Design review of a minibinder against UPF0301 protein UK23_20975

An aspartate marks the binding site on UPF0301 protein UK23_20975, from Actinomycetes. It sits on a strand, with an arginine close by and a patch of leucines beyond.

Target sequence: MRPDAEVEPGSLLVAAPSLNDPNFTRTVVYIIDQRPEGTLGVVLNRPSDVAVHDVLPPWGPHVTKPQCIYIGGPVEQKTALCLAALKAGTDPSAVEGLVGVQGPVALIDLDAEPEDLMPLVRGLRVFAGYSGWGEGQLAGEIERGDWIVVTGLADDVLVGANVDLWGRVLRRQGMPLALLSTYPKDVREN

Starting binder, 64 residues: MIVFVIYNNKDPERVAVRFKSGEFKDITKEEAKAEAKEEGLDAEAIDSLSPEFSYVFYVRKELN

Backbone model:
């Protein structure tokens, strides 16, 4: 029995194989904020065909490869937000242009000059849109089995398009969760 | 500078505001709207907060 009580900034929501919503099938969501009133996150593993350079030119050279916009969720897809993994020893609360999320993970203010921030950044990813849950919504989705809640790593934010992040996250949990990484998309077929 | 504004289930006339400094403040909705307007942000978005849509997020950049 795991309602959203274990969800915190830096947690991952891993879409269960039974989750069929096209916005979220086979996704891994990184949680940016979690409060009784609601939850804010971004999908980590939905790259797009849009280069960051084409829409945010100053940031394009600095984004972790493949340097494209990732689709963070269905809300406000005409806007971008940026997550970074910070170098060891950086306190985001002491740096203008950074907003701490959890541990070495921070939001970057995209109005800042990249040159001022990049010495402190190990890597970064730009997302169009985000994912939101209102009060009680995420808890209900977890209770009915839509999401598996696990601990996230800063490196999960930076994983490139050539890696199956969904499978990777499940496999690193060990058995029995690792078995889910091998299930076909439609488990009712025999 | 405002990062996001969060709906207050206990008192709908108030909101929690996260600032870029890391600080959170519990202030009135009208105070938050005034501050957003002064920063050139969409203050009207704060009126859309509800139990179902609990975040107005400002650390974002419009894409064309």
């Amino acid at each position: 029995m795991r309602p959203d009580a274990e969800v915190e900034p830096g947690s991952l929501l891993v879409a269960a194989p039974s989750l069929n919503d096209p916005n979220f099938t086979r996704t891994v969501v990184y949680i940016i904020d979690q409060r009784p009133e609601g939850t804010l996150g971004v999908v980590l593993n939905r790259p797009s065909d849009v280069a960051v350079h084409d829409v945010l030119p100053p940031w394009g050279p600095h984004v972790t490869k493949p340097q494209c916009i990732y689709i963070g969720g269905p809300v406000e897809q005409k806007t971008a937000l940026c997550l970074a993994a910070l170098k060891a020893g950086t306190d985001p609360s002491a740096v203008e242009g950074l907003v701490g999320v959890q541990g070495p993970v921070a939001l970057i203010d995209l109005d800042a000059e990249p040159e001022d921030l990049m010495p402190l950044v190990r890597g970064l990813r730009v997302f169009a849109g985000y994912s939101g849950w209102g009060e009680g919504q995420l808890a209900g989705e977890i209770e009915r089995g839509d999401w598996i809640v696990v601990t996230g790593l800063a490196d999960d934010v930076l994983v490139g398009a050539n890696v199956d992040l969904w499978g990777r996250v499940l496999r690193r949990q060990g058995m029995p969760l690792a078995l889910l990484s091998t299930y076909p998309k439609d488990v009712r077929e025999n | 500078m405002i990062v996001f504004v969060i709906y207050n289930n206990k008192d709908p006339e108030r909101v929690a505001v996260r600032f870029k400094s890391g600080e959170f403040k519990d202030i009135t909705k009208e105070e938050a709207k005034a501050e957003a307007k002064e920063e050139g942000l969409d203050a009207e978005a704060i009126d859309s907060l509800s139990p179902e849509f609990s975040y107005v997020f400002y650390v974002r950049k419009e894409l064309n």

All structures and outcomes here are computed rather than measured, so real binding may differ.

The aspartate is target Asp33, which begins hydrogen-bonded to Tyr55 on the binder's fourth strand. Each mutant is made from, and compared with, the baseline, meaning the best design so far. All mutations are in the binder.

Phe24→Tyr alters a third-strand ring that rests against target Arg35. The mutant is a far better predicted binder and becomes the baseline. Tyrosine keeps that contact and hydrogen-bonds to target Asp33, so the gain probably comes from a hydroxyl placed within reach of the carboxylate. Binder Phe4 and Lys20 also pick up contacts.

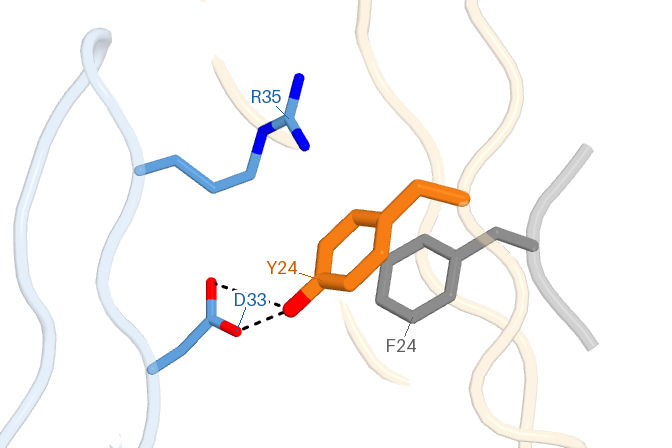
Phe24→Tyr beside target Asp33 and Arg35, with the old side chain gray, the new one orange and target residues blue. Throughout, dashed lines are the polar contacts of just the one model drawn; the description keeps to bonds found in a majority of the models.

Ala16→Ile enlarges a second-strand residue that only grazes target Arg35. This gives a better predicted binder, and the mutation is carried forward. Isoleucine lies against target Arg35 and Glu37, likely covering nonpolar parts of their side chains that a methyl group cannot reach.

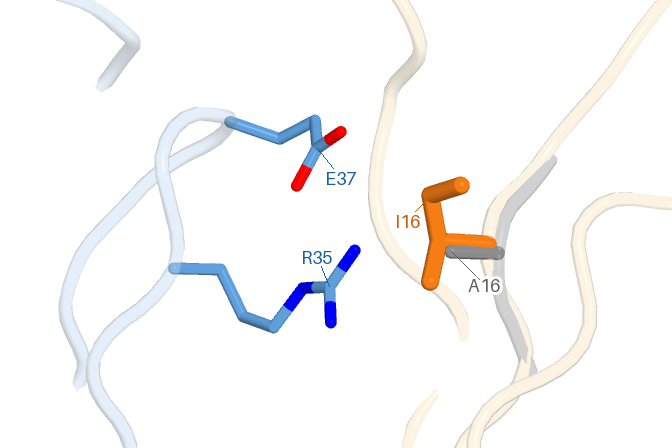
Ala16→Ile with target Arg35 and Glu37.

Lys20→Ser shortens a loop lysine that hydrogen-bonds to the target backbone at Pro92, Ser93, Val95 and Leu98. The result is a poorer predicted binder. Serine merely brushes target Val99 and seems too short to stand in for an amine held among backbone carbonyls.

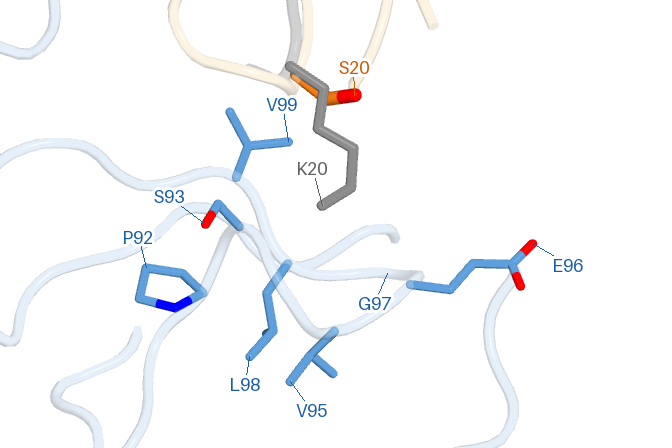
Lys20→Ser with target Pro92, Ser93, Val95, Leu98 and Val99.

Ser54→Met replaces a loop hydroxyl bonded to the backbone of target Trp133. The mutant is a poorer predicted binder. Methionine touches target Gly134 but gives up the hydrogen bond, and binder Phe4, Ile6 and Phe53 lose contacts, suggesting that this spot suits a small polar residue.

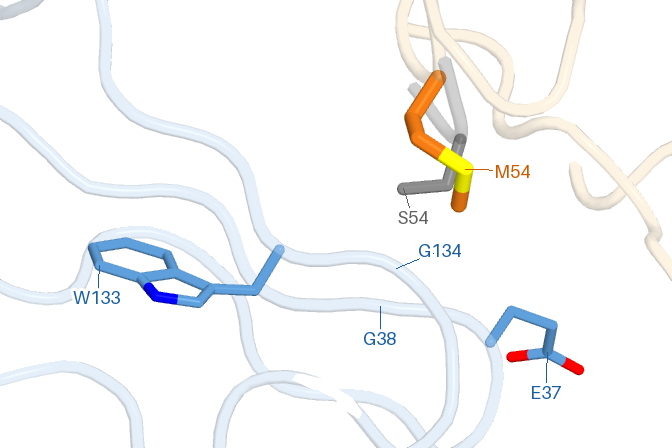
Ser54→Met with target Trp133 and Gly134.

Asn9→Pro changes a loop residue that touches and hydrogen-bonds to target Glu135. Predicted binding is about the same, and the baseline stays. Proline sits against target Glu37 and Glu135, which may make up for the missing bond.

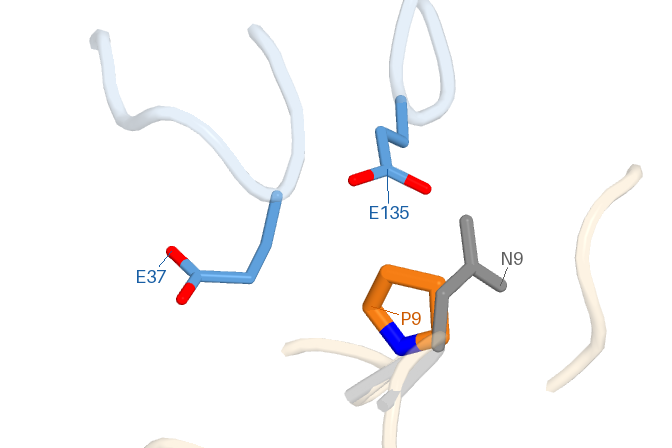
Asn9→Pro with target Glu37 and Glu135.

Ile6→Met and Tyr7→Arg come together. The first-strand isoleucine leans on target Glu37, which the loop tyrosine hardly reaches. The pair makes a far poorer predicted binder. Methionine spreads over target Arg35, Glu37 and Gly38, while the new arginine stays peripheral. Binder Arg18 gains a salt bridge to target Asp33, but binder Tyr55 and Ser54 lose their hydrogen bonds to target Asp33 and Trp133, respectively. Those losses may explain the drop, though neither mutation can be singled out.

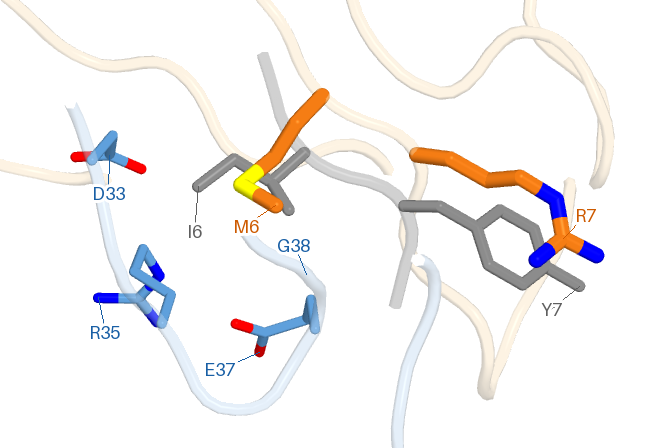
Ile6→Met and Tyr7→Arg with target Asp33, Arg35, Glu37 and Gly38.

Arg18→Asp reverses the charge of a second-strand residue that hydrogen-bonds to the backbone of target Gly100. This mutant is a far poorer predicted binder. The aspartate forms a salt bridge with target Arg35, but the whole binder shifts: its Met1 and Ile2 gain contacts, its Val3 leaves target Val99, and its Lys20 loses part of its hold on the target backbone. The new ion pair apparently cannot repay the disruption.

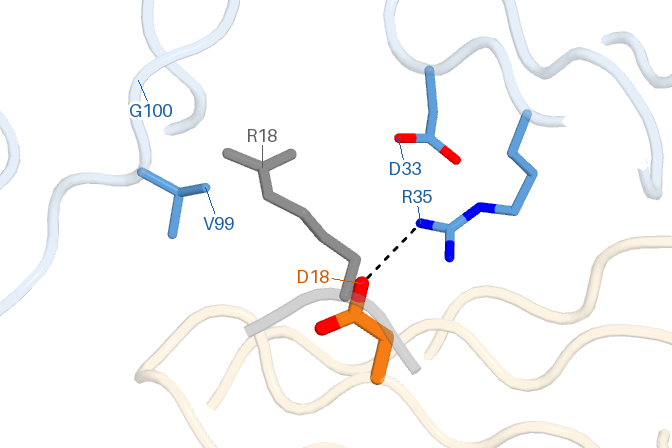
Arg18→Asp with target Asp33, Arg35, Val99 and Gly100.

Lys20→Arg and Tyr24→Phe change the lysine bonded to the target backbone and a tyrosine bonded to target Asp33. Together they yield a far poorer predicted binder. Arginine trades the backbone bonds for contact with target Val99 and a salt bridge to target Asp109, while phenylalanine retains only target Arg35. The earlier comparison at position 24 points to the missing hydroxyl as one cause, leaving the arginine's share uncertain.

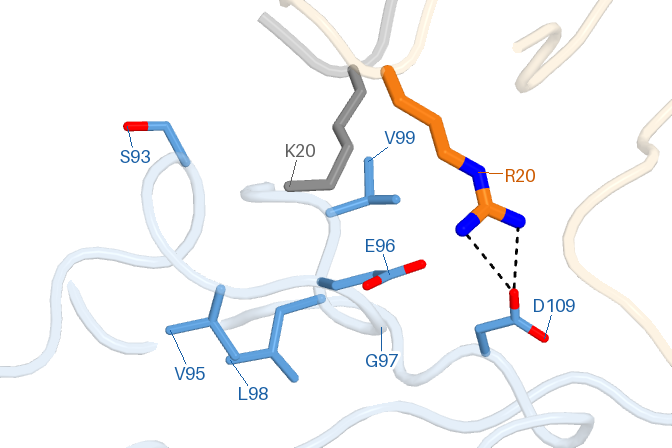
Lys20→Arg with target Ser93, Val95, Leu98, Val99 and Asp109.

Phe4→Asn and Asn9→Gly remove a first-strand ring lying on target Asp33 and Leu40, along with the amide bonded to target Glu135. The mutant is about as good a predicted binder as the baseline, which is retained. Both new residues make only faint contact, and binder Arg18 gains a salt bridge to target Asp33. Either the old contacts matter little or that bridge offsets their loss.

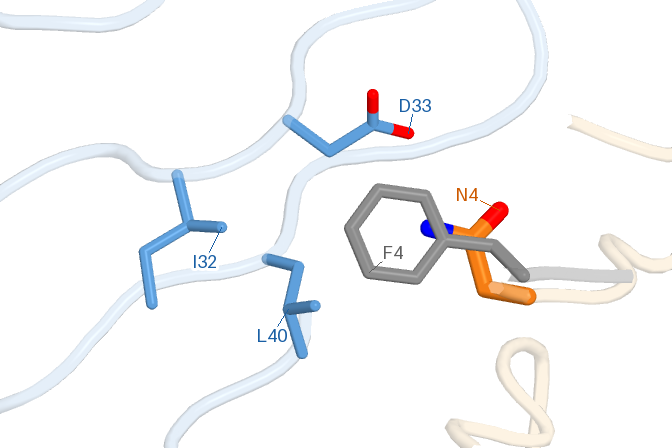
Phe4→Asn with target Ile32, Asp33 and Leu40.

Lys61→Phe falls in the binder's C-terminal loop, where lysine lies along target Leu56 and Leu110, forms a salt bridge with Asp111 and shares a backbone hydrogen bond with Ala80. A poorer predicted binder results. The ring preserves all of this except the salt bridge, so the charge is probably what is missed.

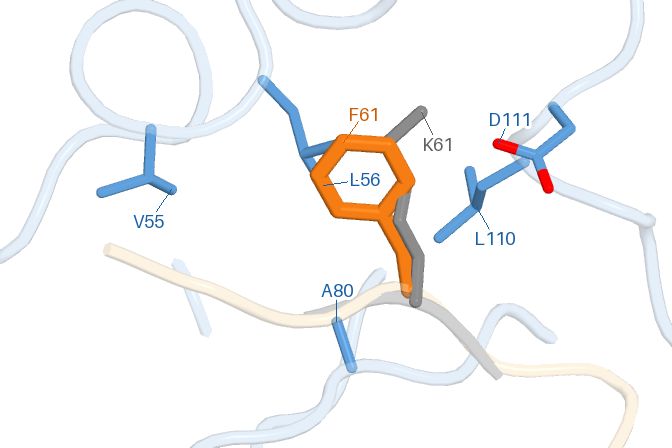
Lys61→Phe with target Leu56, Ala80, Leu110 and Asp111.

Asn64→Ile changes the binder's terminal residue, which has no lasting contact with the target. Predicted binding is essentially unchanged, and the mutation is not kept. Isoleucine finds no partner either, as might be expected of a loose chain end.

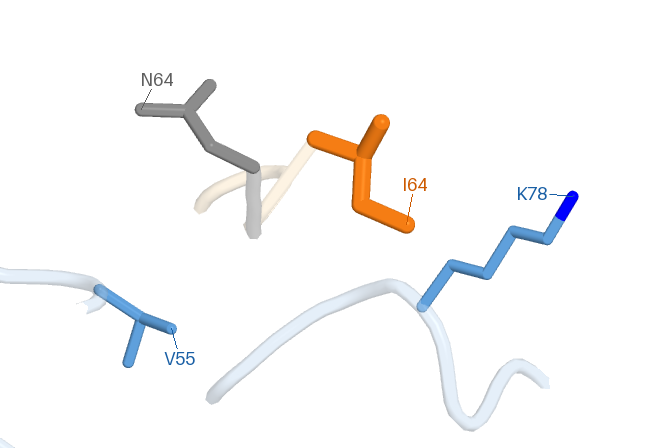
Asn64→Ile with target Val55 and Lys78.

Tyr24→Ile puts a branched aliphatic chain in place of the ring that covers target Arg35 and hydrogen-bonds to Asp33. The mutant is a poorer predicted binder. Isoleucine scarcely reaches the arginine, and binder Phe4, Phe53 and Val59 lose contacts. Taken with the phenylalanine variants, this suggests that hydrophobic bulk cannot replace a hydroxyl held out toward the aspartate.

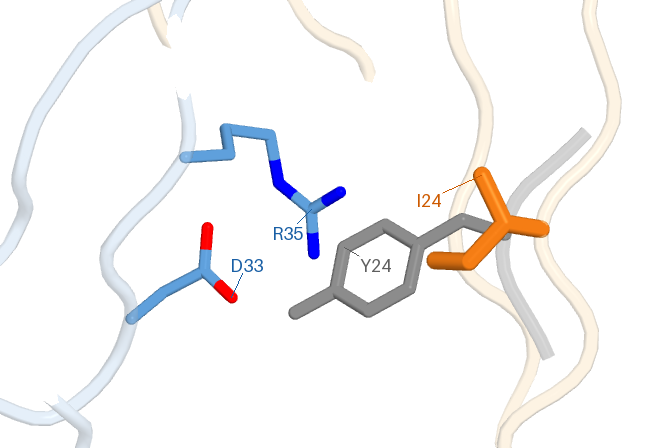
Tyr24→Ile with target Asp33 and Arg35.

Lys61→Asn substitutes a short, neutral amide for the lysine that spans target Leu56, Leu110 and Asp111. It produces a far poorer predicted binder. Contacts with target Ala80 and Leu110 survive, but Leu56 is lost and the salt bridge becomes a hydrogen bond. Binder Asn9 and Lys20 also shed bonds. Asparagine plausibly costs more than phenylalanine because it sacrifices nonpolar reach as well as charge.

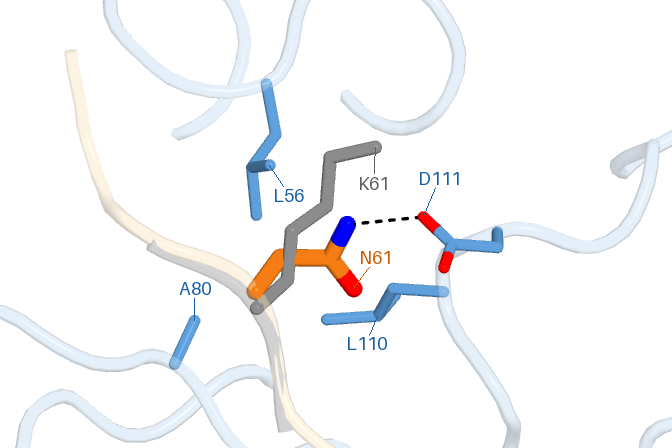
Lys61→Asn with target Leu56, Ala80, Leu110 and Asp111.

Val59→Ala trims a loop residue resting on target Asp109. The trimmed design is a poorer predicted binder. Alanine only skims target Leu81 and Leu107, probably leaving this part of the interface underfilled.

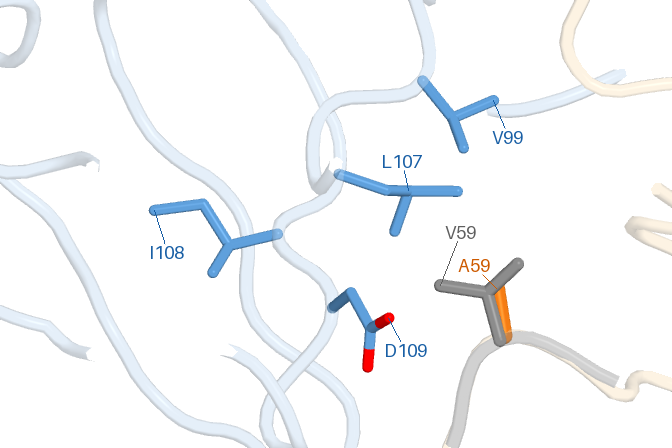
Val59→Ala with target Val99, Leu107 and Asp109.

Asn9→Pro is paired with Phe57→Val. The asparagine bonds to target Glu135, and the fourth-strand phenylalanine sits on target Leu40, Leu81 and Leu107. This mutant is a far better predicted binder, and both mutations enter the baseline. Proline again meets target Glu37 and Glu135, while valine keeps target Leu40 and Leu81 and exchanges Leu107 for Tyr130. Binder Phe4 takes over target Leu107, and binder Arg18 forms a salt bridge with target Asp33. Since proline alone makes little difference, valine likely drives the gain, perhaps because a compact, strand-favoring side chain lets its neighbors settle closer.

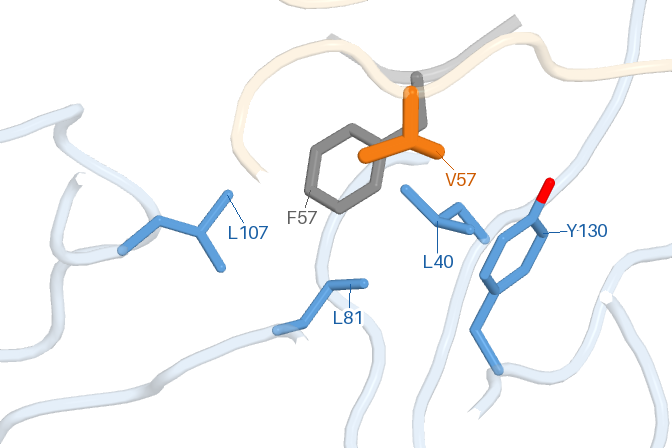
Phe57→Val with target Leu40, Leu81, Leu107 and Tyr130.

Pro51→Glu adds a charge at a loop position in glancing contact with target Gly134. The mutant is a comparable predicted binder, so the baseline stands. Glutamate makes the same marginal contact and seems too remote to matter.

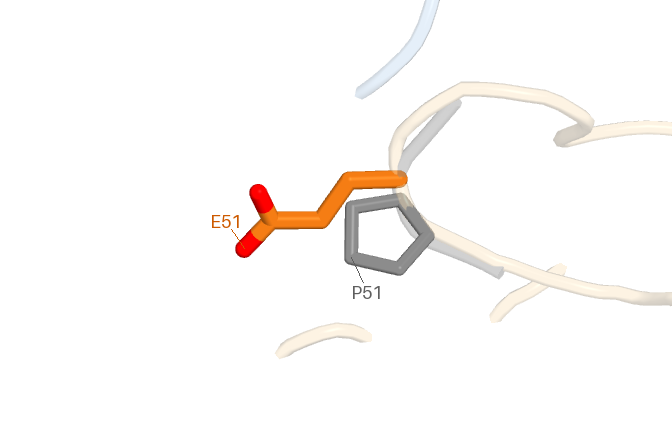
Pro51→Glu, with no target residue near enough to draw.

Ile6→Lys accompanies Tyr55→Ile. The isoleucine touches target Glu37, while the tyrosine lies across target Asp33, Gly38, Thr39 and Leu40, hydrogen-bonding to Asp33, to the Gly38 backbone and, through its own backbone, to Tyr130. The combination is a poorer predicted binder. The new lysine forms a salt bridge with target Asp33 and bonds to the Gly38 backbone, but the new isoleucine keeps only target Thr39 and Leu40, and binder Ser54 loses its hydrogen bond. Lysine may replace the tyrosine's role only in part, although the two effects are not separated.

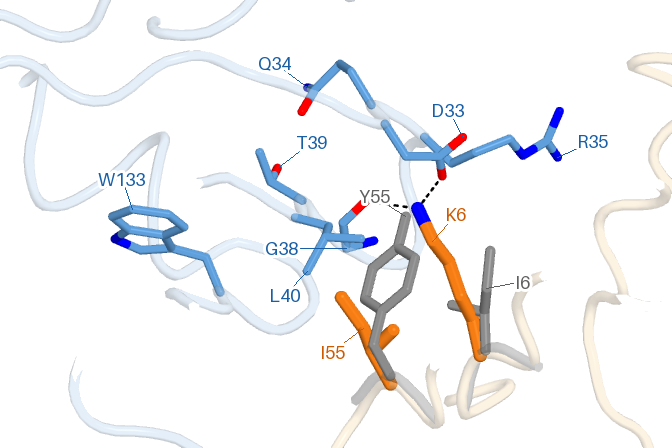
Tyr55→Ile and Ile6→Lys with target Asp33, Arg35, Gly38, Thr39 and Leu40.

The best design overall carries Asn9→Pro, Ala16→Ile, Phe24→Tyr and Phe57→Val. It is a far better predicted binder than the start, and its interface is modelled with confidence.

Final sequence: MIVFVIYNPKDPERVIVRFKSGEYKDITKEEAKAEAKEEGLDAEAIDSLSPEFSYVVYVRKELN

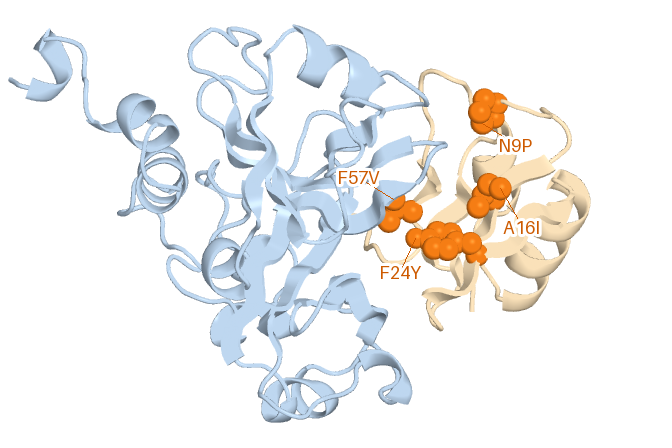
The final complex, with the target pale blue, the binder pale orange and side chains that differ from the start as orange spheres.

The predictions favor a binder that surrounds target Asp33 with polar partners: tyrosine at position 24 most clearly, with Tyr55 and Arg18 alongside. They favor moderate, branched side chains for packing, namely isoleucine at 16 beside target Glu37, valine rather than phenylalanine at 57 over target Leu40 and Leu81, and valine rather than alanine at 59. In the binder's loops they favor Lys20 and Ser54 for bonding to the target backbone, and Lys61 for both its long chain and its charge near target Asp111. Binder Leu63 also makes broad contact, but is untested.

Binder positions 9, 51 and 64 tolerate the substitutions tried. The changes to avoid, by these predictions, are an acid at 18, a shortened side chain at 20, loss of the hydroxyl at 24 or 54, a neutral residue at 61, and the paired changes tried at 6 with 7 or 55, even where a new salt bridge appears in exchange.